The starting design is a nanobody that sits against a mostly helical surface of its target, an XRE family transcriptional regulator from Nevskiaceae.

Target sequence: MPRSRKSRYADEYRVLLELLADARIASGITQVELSKKTGTSQGMLSKIERGVVRIDMADLLDYIDGIGADPIAFMTSYLKAIGWKPSGKKRKS

Starting nanobody: QVQLQESGGGLVQAGGSLRLSCAASGSVTSDNPMGWYRQAPGKQREFVAISAATYTGYAGSVKGRFTISRDNAKNTVYLQMNSLEPEDTAVYYCNVFHDSERYWGQGTQVTVSA

The predicted pose of the binder on its target:
Amino acid sequence: MPRSRKSRYADEYRVLLELLADARIASGITQVELSKKTGTSQGMLSKIERGVVRIDMADLLDYIDGIGADPIAFMTSYLKAIGWKPSGKKRKS
Amino acid sequence: QVQLQESGGGLVQAGGSLRLSCAASGSVTSDNPMGWYRQAPGKQREFVAISAATYTGYAGSVKGRFTISRDNAKNTVYLQMNSLEPEDTAVYYCNVFHDSERYWGQGTQVTVSA
Repeated sequence: MPRSRKSRYADEYRVLLELLADARIASGITQVELSKKTGTSQGMLSKIERGVVRIDMADLLDYIDGIGADPIAFMTSYLKAIGWKPSGKKRKS
Repeated sequence: QVQLQESGGGLVQAGGSLRLSCAASGSVTSDNPMGWYRQAPGKQREFVAISAATYTGYAGSVKGRFTISRDNAKNTVYLQMNSLEPEDTAVYYCNVFHDSERYWGQGTQVTVSA
């Protein structure tokens, strides 16, 4: 059964949140500590991690930086996690 | 349809070591984030370690004692567990993010006796 566009977005967004949570825990940074580094309240960080409030790109970059992770490395892992592929032509051989 | 096959669990005395293995089906590539979670009786499943394309990470409770590694040729992730403590007793679950899903293995029991 083919996935709908809404279902695919929900799955991709859930993966983002799960990878973010894994990355924060791996960094040893608590939500309270991250709130001090980013200026986003601890309550808001909790809502973001639970999927209650969406995170925009700027806040995402601040989050990744605040836990001491490399945004390029994190985004690479996320793209691999969702199987993202460019819609363009095949690579030249 | 990702399949994960865990092995290496068992009974060990405190201070001992175990090495867990998790082989992933061929659709998983070396860049897919893979890792380990664990669940002790009556507790929630908790993060242990992750191996992603360009980084690794560990829960604070296992840092310095556990090492995650990856054999890309075998599509297998390992968890070397040293200086084991009774508090490490749990079912250890391999997981991988593939195609917008997180897949879980069946789990392997690790029991650390005093």

Residues are numbered sequentially along each chain, not by an antibody scheme. All structures and binding outcomes here are computational estimates, and none has been measured.

In the binder's CDR3, F97 rests against target V15, E18, L19 and A81, R102 forms salt bridges with target E18 and D22, and the backbone at D99 and S100 hydrogen-bonds to that of target A81. From CDR1, D31 and N32 engage target K80, while P33 lies against target L19, S77 and A81. The CDR2 residue Y55 meets target A73, and framework residues Y37 and F47 gather around target D22.

## Candidate 1

Q: Would D to N at positions 31 and 99, with S to N at position 100, make a stronger or weaker binder?

A: Weaker, the prediction suggests. Neutral N31 still touches target K80 but loses the salt bridge. N99 and N100 keep their backbone bonds to target A81, and N100 adds contacts with target E12, R14 and I82. The lost charge pair may outweigh these gains, though no mutation is tested alone.

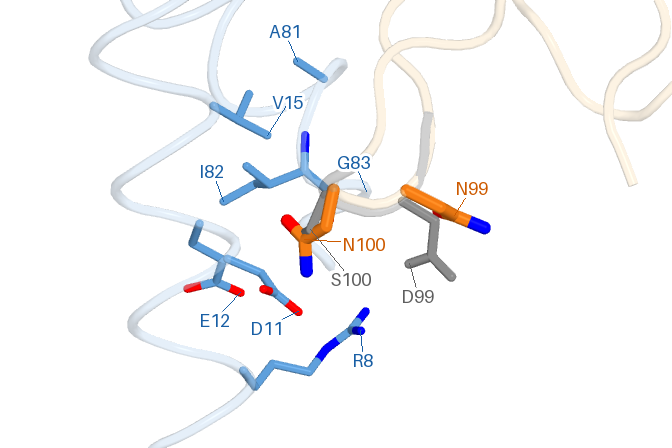
S to N at position 100 and D to N at position 99 near target D11, E12 and A81, with old side chains gray, new ones orange and target residues blue. Only one of the repeated predictions is pictured each time, with dashes for its possible hydrogen bonds; only those that persist from model to model count as bonds in the text.

## Candidate 2

Q: Suppose we swap Y to L at position 55 and Y to V at position 58. Is that an upgrade?

A: Yes, a predicted upgrade, and both mutations carry forward. Y55 leaned on target A73, whereas L55 settles against target A23 and A26, small nonpolar residues that plausibly suit leucine. Position 58 only grazes target I25 and A26 either way, and binder K63 loses its hydrogen bond to target A26. The credit belongs to the pair.

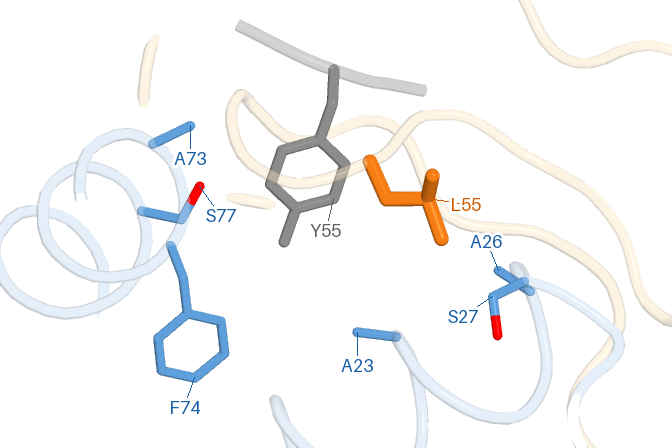
Y to L at position 55, with target A23, A26 and A73.

## Candidate 3

Q: What follows from I to A at position 50, L to S at position 55 and F to V at position 97?

A: Decline, and the predicted drop is large. A50 and S55 make no lasting target contact. V97 retains target V15 and A81 but no longer reaches E18 or L19, and the binder shifts its pose. Stripping so much nonpolar surface at once probably leaves the interface underfilled.

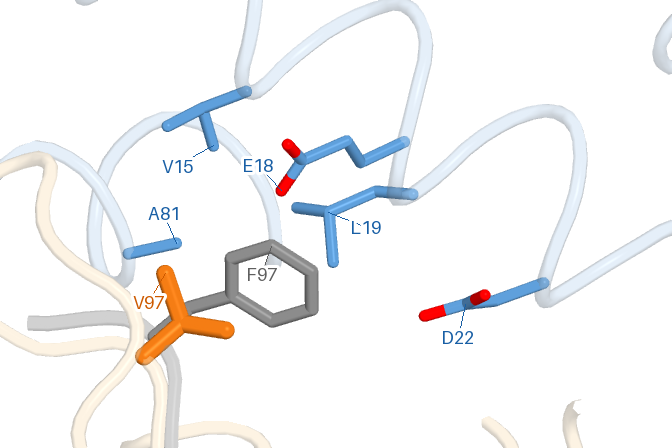
F to V at position 97, with target V15, E18, L19 and A81.

## Candidate 4

Q: With N to D at position 32 and E to S at position 101, is the binder a weaker or stronger partner?

A: Weaker, it appears from the model. N32 hydrogen-bonds to the backbone of target K80, which D32 merely brushes. Aspartate lacks the amide hydrogen-bond donor of asparagine, a possible explanation. Position 101 makes only glancing contact before and after.

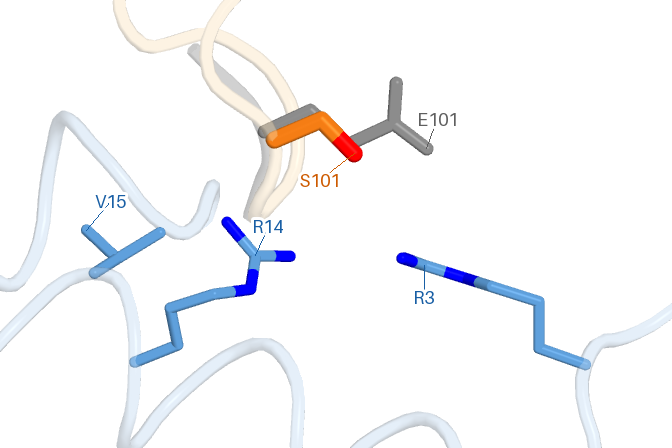
E to S at position 101, with target R3, R14 and V15.

## Candidate 5

Q: If S to A at position 100 goes into the binder, is the complex more or less stable?

A: More stable, by prediction, so A100 joins the best design so far. It gives up serine's hydrogen bond to the backbone of target I82, but keeps the backbone bond to target A81 and fits against target E12 as well as D11 and I82. A compact methyl group seems to suit this spot better than a hydroxyl.

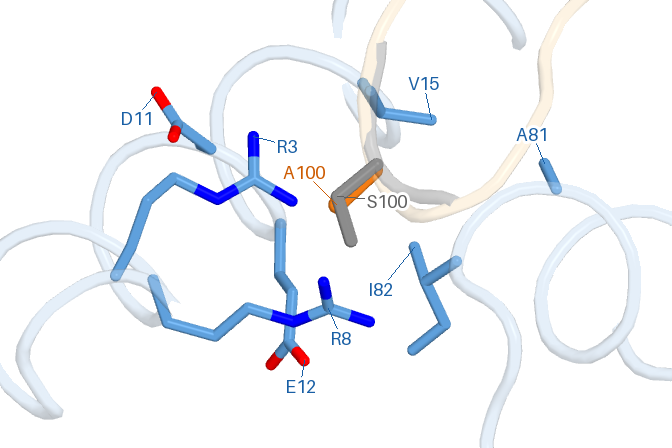
S to A at position 100, with target D11, E12, A81 and I82.

## Candidate 6

Q: Would T to I at position 54, F to L at position 97 and R to Q at position 102 strengthen or weaken binding?

A: Weaken it greatly, in the model. L97 keeps only target A81 from the phenylalanine's patch. Q102 hydrogen-bonds to target E18, but the salt bridges to E18 and D22 vanish. I54 trades side-chain contact with target A73 and S77 for A23 and A69. The CDR3 losses look the likelier cause.

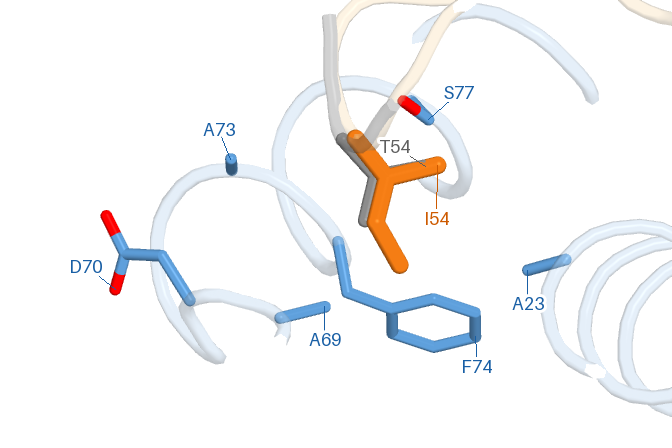
T to I at position 54, with target A23, A69, F74 and S77.

## Candidate 7

Q: Suppose we introduce I to L at position 50, G to I at position 57 and A to S at position 100. Is that an upgrade?

A: No, a large computed downgrade. L50 remains marginal, while I57 presses onto target A23 and A26. S100 undoes an earlier gain, losing contact with target E12 and I82. Binder N32 and P33 also lose contacts, so the added bulk at 57 may be nudging the binder out of place.

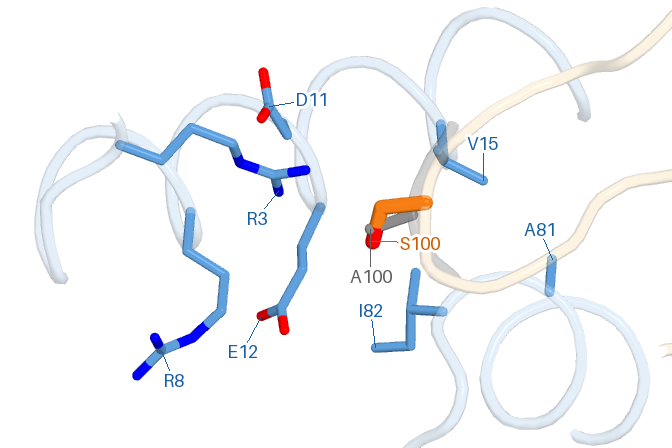
A to S at position 100, with target D11, E12 and I82.

## Candidate 8

Q: Which word describes the effect on binding of F to W at position 97?

A: Decline, predicted to be steep. W97 touches everything phenylalanine did, plus target D22. Yet binder A53 and T54 lose their backbone hydrogen bonds to target S77. The larger ring may fit only by displacing other parts of the interface.

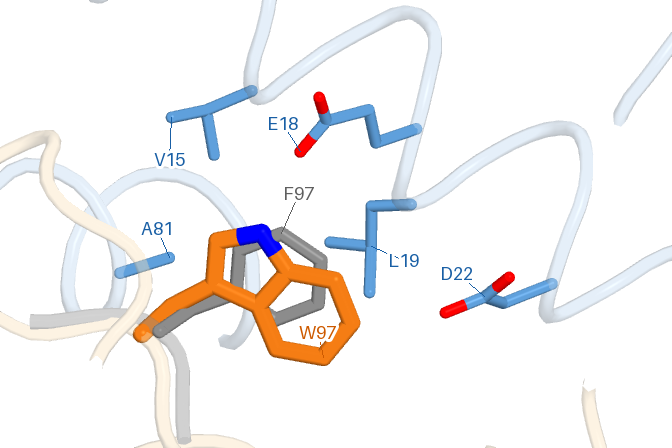
F to W at position 97, with target V15, E18, L19, D22 and A81.

## Candidate 9

Q: Does D to T at position 99, with R to K at position 102, give a weaker or stronger partner?

A: Much weaker, according to the prediction. T99 keeps the backbone bond to target A81 but drops the links to target R3 and R8 that D99 makes in the best design so far. K102 pairs with target D22 alone. Arginine's broad guanidinium group can span both E18 and D22, which lysine apparently cannot.

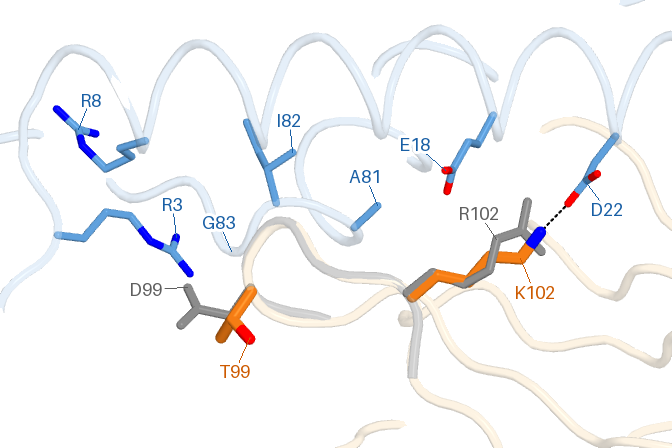
D to T at position 99 and R to K at position 102, with target R3, R8, E18 and D22.

## Candidate 10

Q: With F to Y at position 97, is the complex more or less stable?

A: Far less stable, as modelled. Y97 preserves the ring's contacts and adds a hydrogen bond to target E18. Elsewhere, binder N32 and A53 lose their bonds to target K80 and S77, and binder Y37 loosens from target D22. Accommodating the hydroxyl seems to cost more than its bond returns.

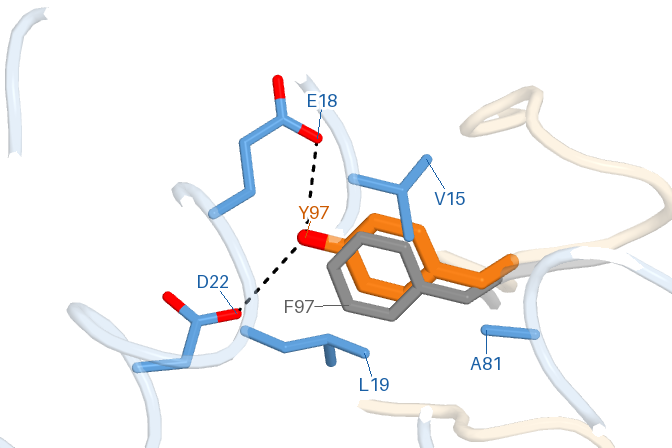
F to Y at position 97, with target V15, E18, L19 and D22.

## Candidate 11

Q: Would A to G at position 53, F to Y at position 97 and D to N at position 99 make a stronger or weaker binder?

A: Weaker, the model indicates. Y97 again bonds to target E18, and N99 loses target R3 and R8. G53 and binder T54 let go of target S77, while binder A52 picks up a backbone bond to it. That rearrangement might explain why the drop is milder than with tyrosine alone.

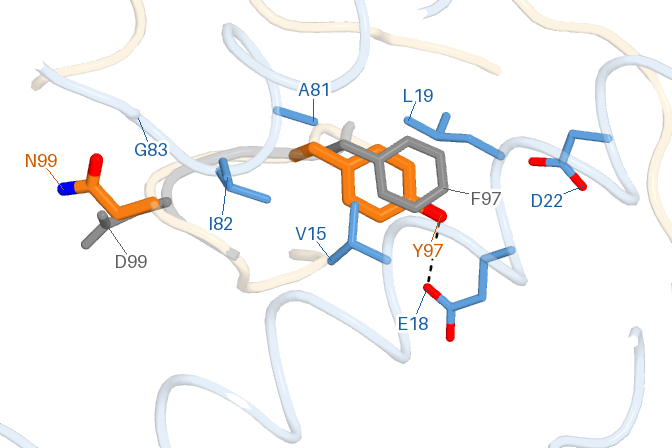
F to Y at position 97 and D to N at position 99, with target E18, L19 and A81.

## Candidate 12

Q: Suppose we swap G to P at position 57. Is that an upgrade?

A: No, a severe predicted downgrade. Glycine only skims target A26, whereas proline sits against it. Meanwhile binder L55 loses that same residue and binder T54 loses target S77. Proline's rigid ring probably reshapes or crowds CDR2.

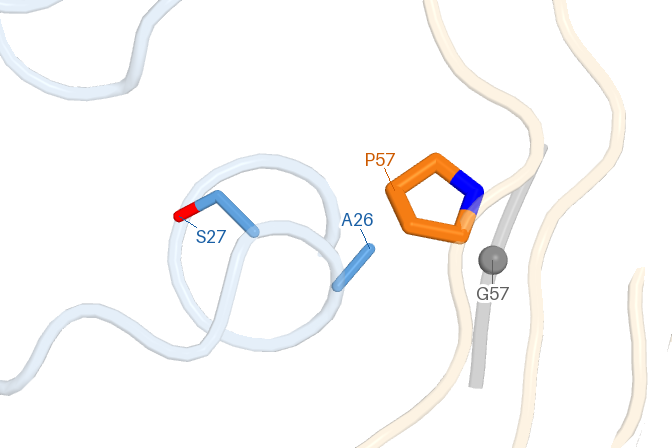
G to P at position 57, with target A26 and S27.

## Candidate 13

Q: How does T to G at position 54 change binding?

A: Negligibly, by prediction. Threonine's contacts with target A73, F74 and S77 give way to faint ones with A69 and A73. Binder L55 moves from target A23, A26 and S27 over to F74, perhaps making up for the missing side chain.

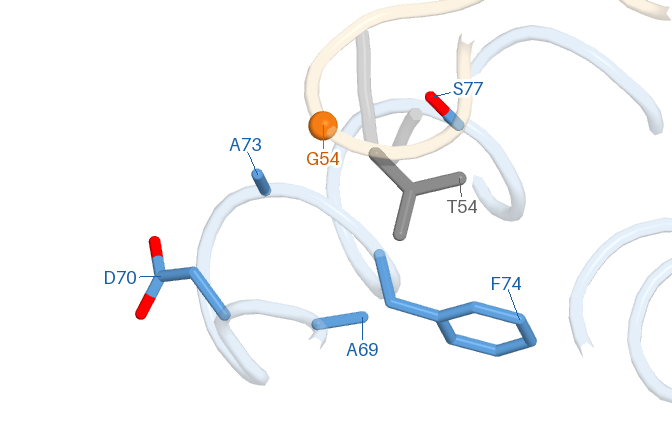
T to G at position 54, with target A73, F74 and S77.

## Candidate 14

Q: Does T to G at position 54, now with D to N at position 99, give a weaker or stronger partner?

A: Apparently neither, in the model. Binder L55 again moves to target F74, this time also reaching L19. N99 loses the bond to target R3 and the salt bridge to R8 but keeps its backbone bond to A81. The charge at 99 therefore looks dispensable.

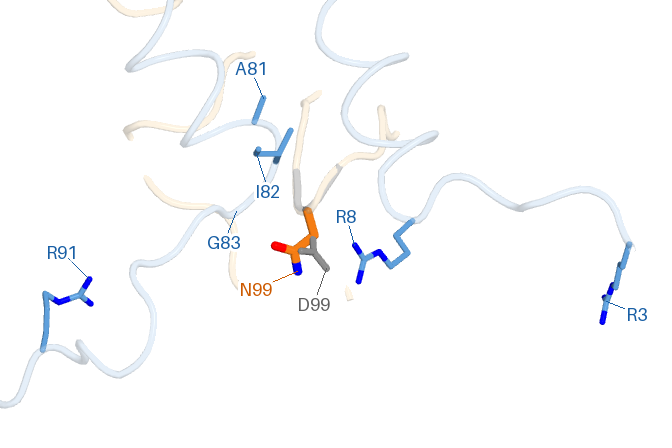
D to N at position 99, with target R3, R8 and A81.

## Candidate 15

Q: If A to P at position 100 goes in, is the complex more or less stable?

A: Much less stable is the prediction, with no reliable pose to inspect. A100 pairs with the backbone of target A81. Proline has no backbone NH to donate and restricts the loop's shape, so it plausibly breaks that pairing.

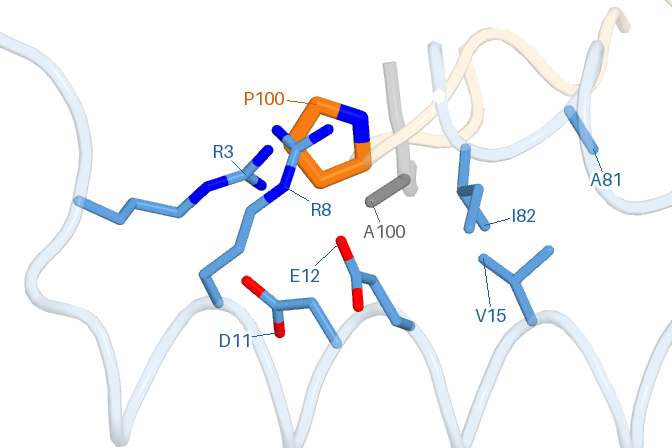
A to P at position 100, laid onto the earlier design's pose, with target D11, E12, A81 and I82.

## Candidate 16

Q: Would D to T at position 99, on its own, make a stronger or weaker binder?

A: Neither; the two seem equivalent as computed. T99 loses target R3 and R8 while holding the backbone bond to A81. Since this is tolerated, the large drop in candidate 9 points to the lysine at 102.

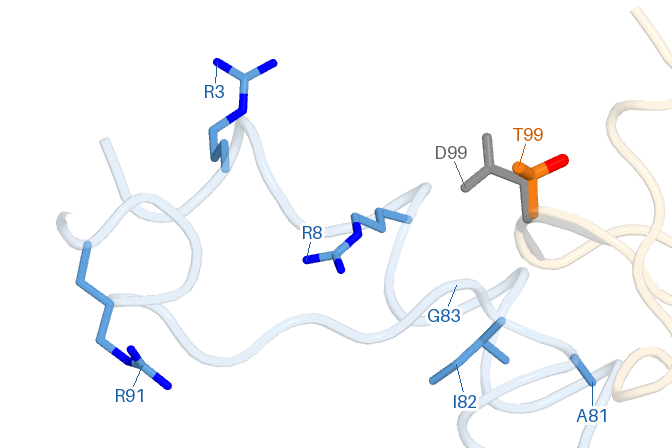
D to T at position 99, with target R3, R8 and A81.

## Candidate 17

Q: Suppose we combine T to M at position 54, L to G at position 55 and E to D at position 101. Is that an upgrade?

A: Yes, a predicted upgrade, and all three carry forward. M54 keeps threonine's contacts and extends to target L19 and A23, while G55 gives up leucine's. Flexible methionine may cover this nonpolar patch well enough to make leucine unnecessary. D101 exchanges a salt bridge with target R3 for one with R14 and escapes the like charge of target D11. Their separate contributions are unknown.

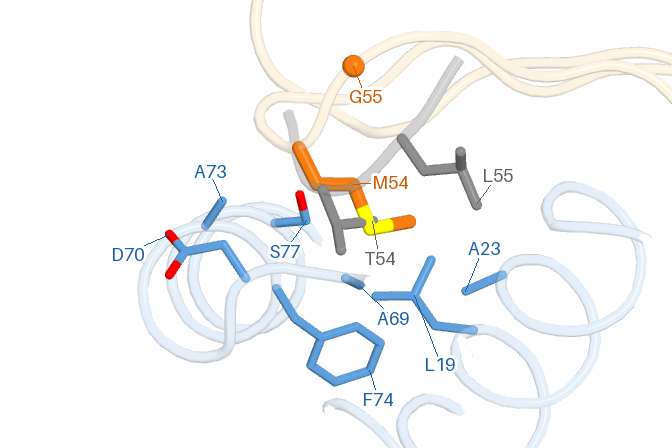
T to M at position 54 and L to G at position 55, with target L19, A23, F74 and S77.

## Candidate 18

Q: What effect does D to Q at position 99 have on binding?

A: None to speak of, in the prediction. Q99 loses target R3 and R8, and binder P33 and A100 loosen slightly. The bond to target A81 survives, again suggesting that this position works through its backbone.

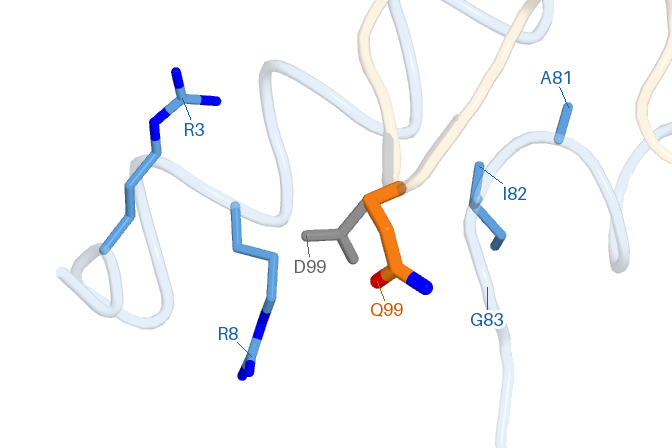
D to Q at position 99, with target R3, R8 and A81.

## Candidate 19

Q: With M to Y at position 54, G to I at position 57 and F to N at position 97, is the binder a weaker or stronger partner?

A: Far weaker, it appears, and the model finds no convincing pose. Polar N97 removes the ring that covered target V15 and L19, Y54 puts a rigid ring in place of methionine, and I57 adds bulk near target A26. Any of these could contribute.

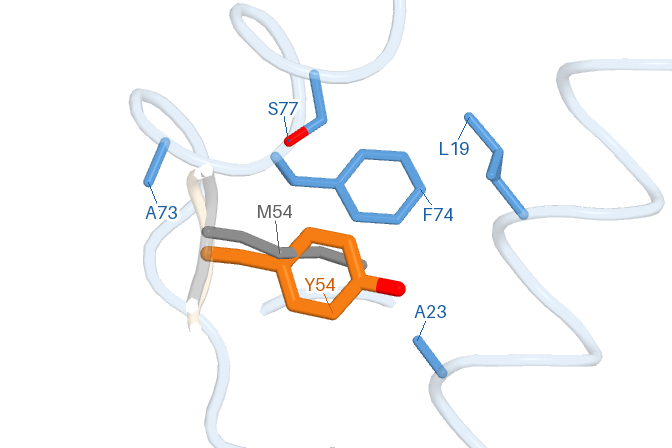
M to Y at position 54, with target L19, A23, A73 and F74.

## What the target wants

Candidate 17 is the best design overall, with a confidently modelled interface and predicted binding far better than at the start. It carries M54, G55, V58, A100 and D101.

Final nanobody: QVQLQESGGGLVQAGGSLRLSCAASGSVTSDNPMGWYRQAPGKQREFVAISAAMGTGVAGSVKGRFTISRDNAKNTVYLQMNSLEPEDTAVYYCNVFHDADRYWGQGTQVTVSA

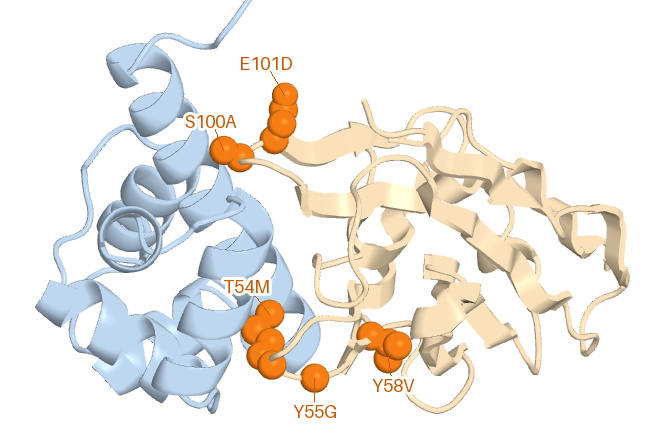
The final complex, with the target pale blue, the binder pale orange and side chains that differ from the start as orange spheres.

The predictions favor phenylalanine at binder position 97, over target V15, E18, L19 and A81, and arginine at 102, spanning target E18 and D22. They favor backbone pairing with target A81 from positions 99 and 100, with a small alanine at 100, while 99 tolerates several polar side chains.

In CDR2, they favor nonpolar cover near target A23 and F74, best supplied by methionine at 54 beside glycine at 55, together with backbone bonds to target S77. Evidence from combined mutations also supports aspartate at 101 near target R14, and keeping D31 and N32 against target K80.

The predictions argue against proline at 57 or 100, bulk at 57, lysine or glutamine at 102, and every replacement tried at 97, even those that add a contact.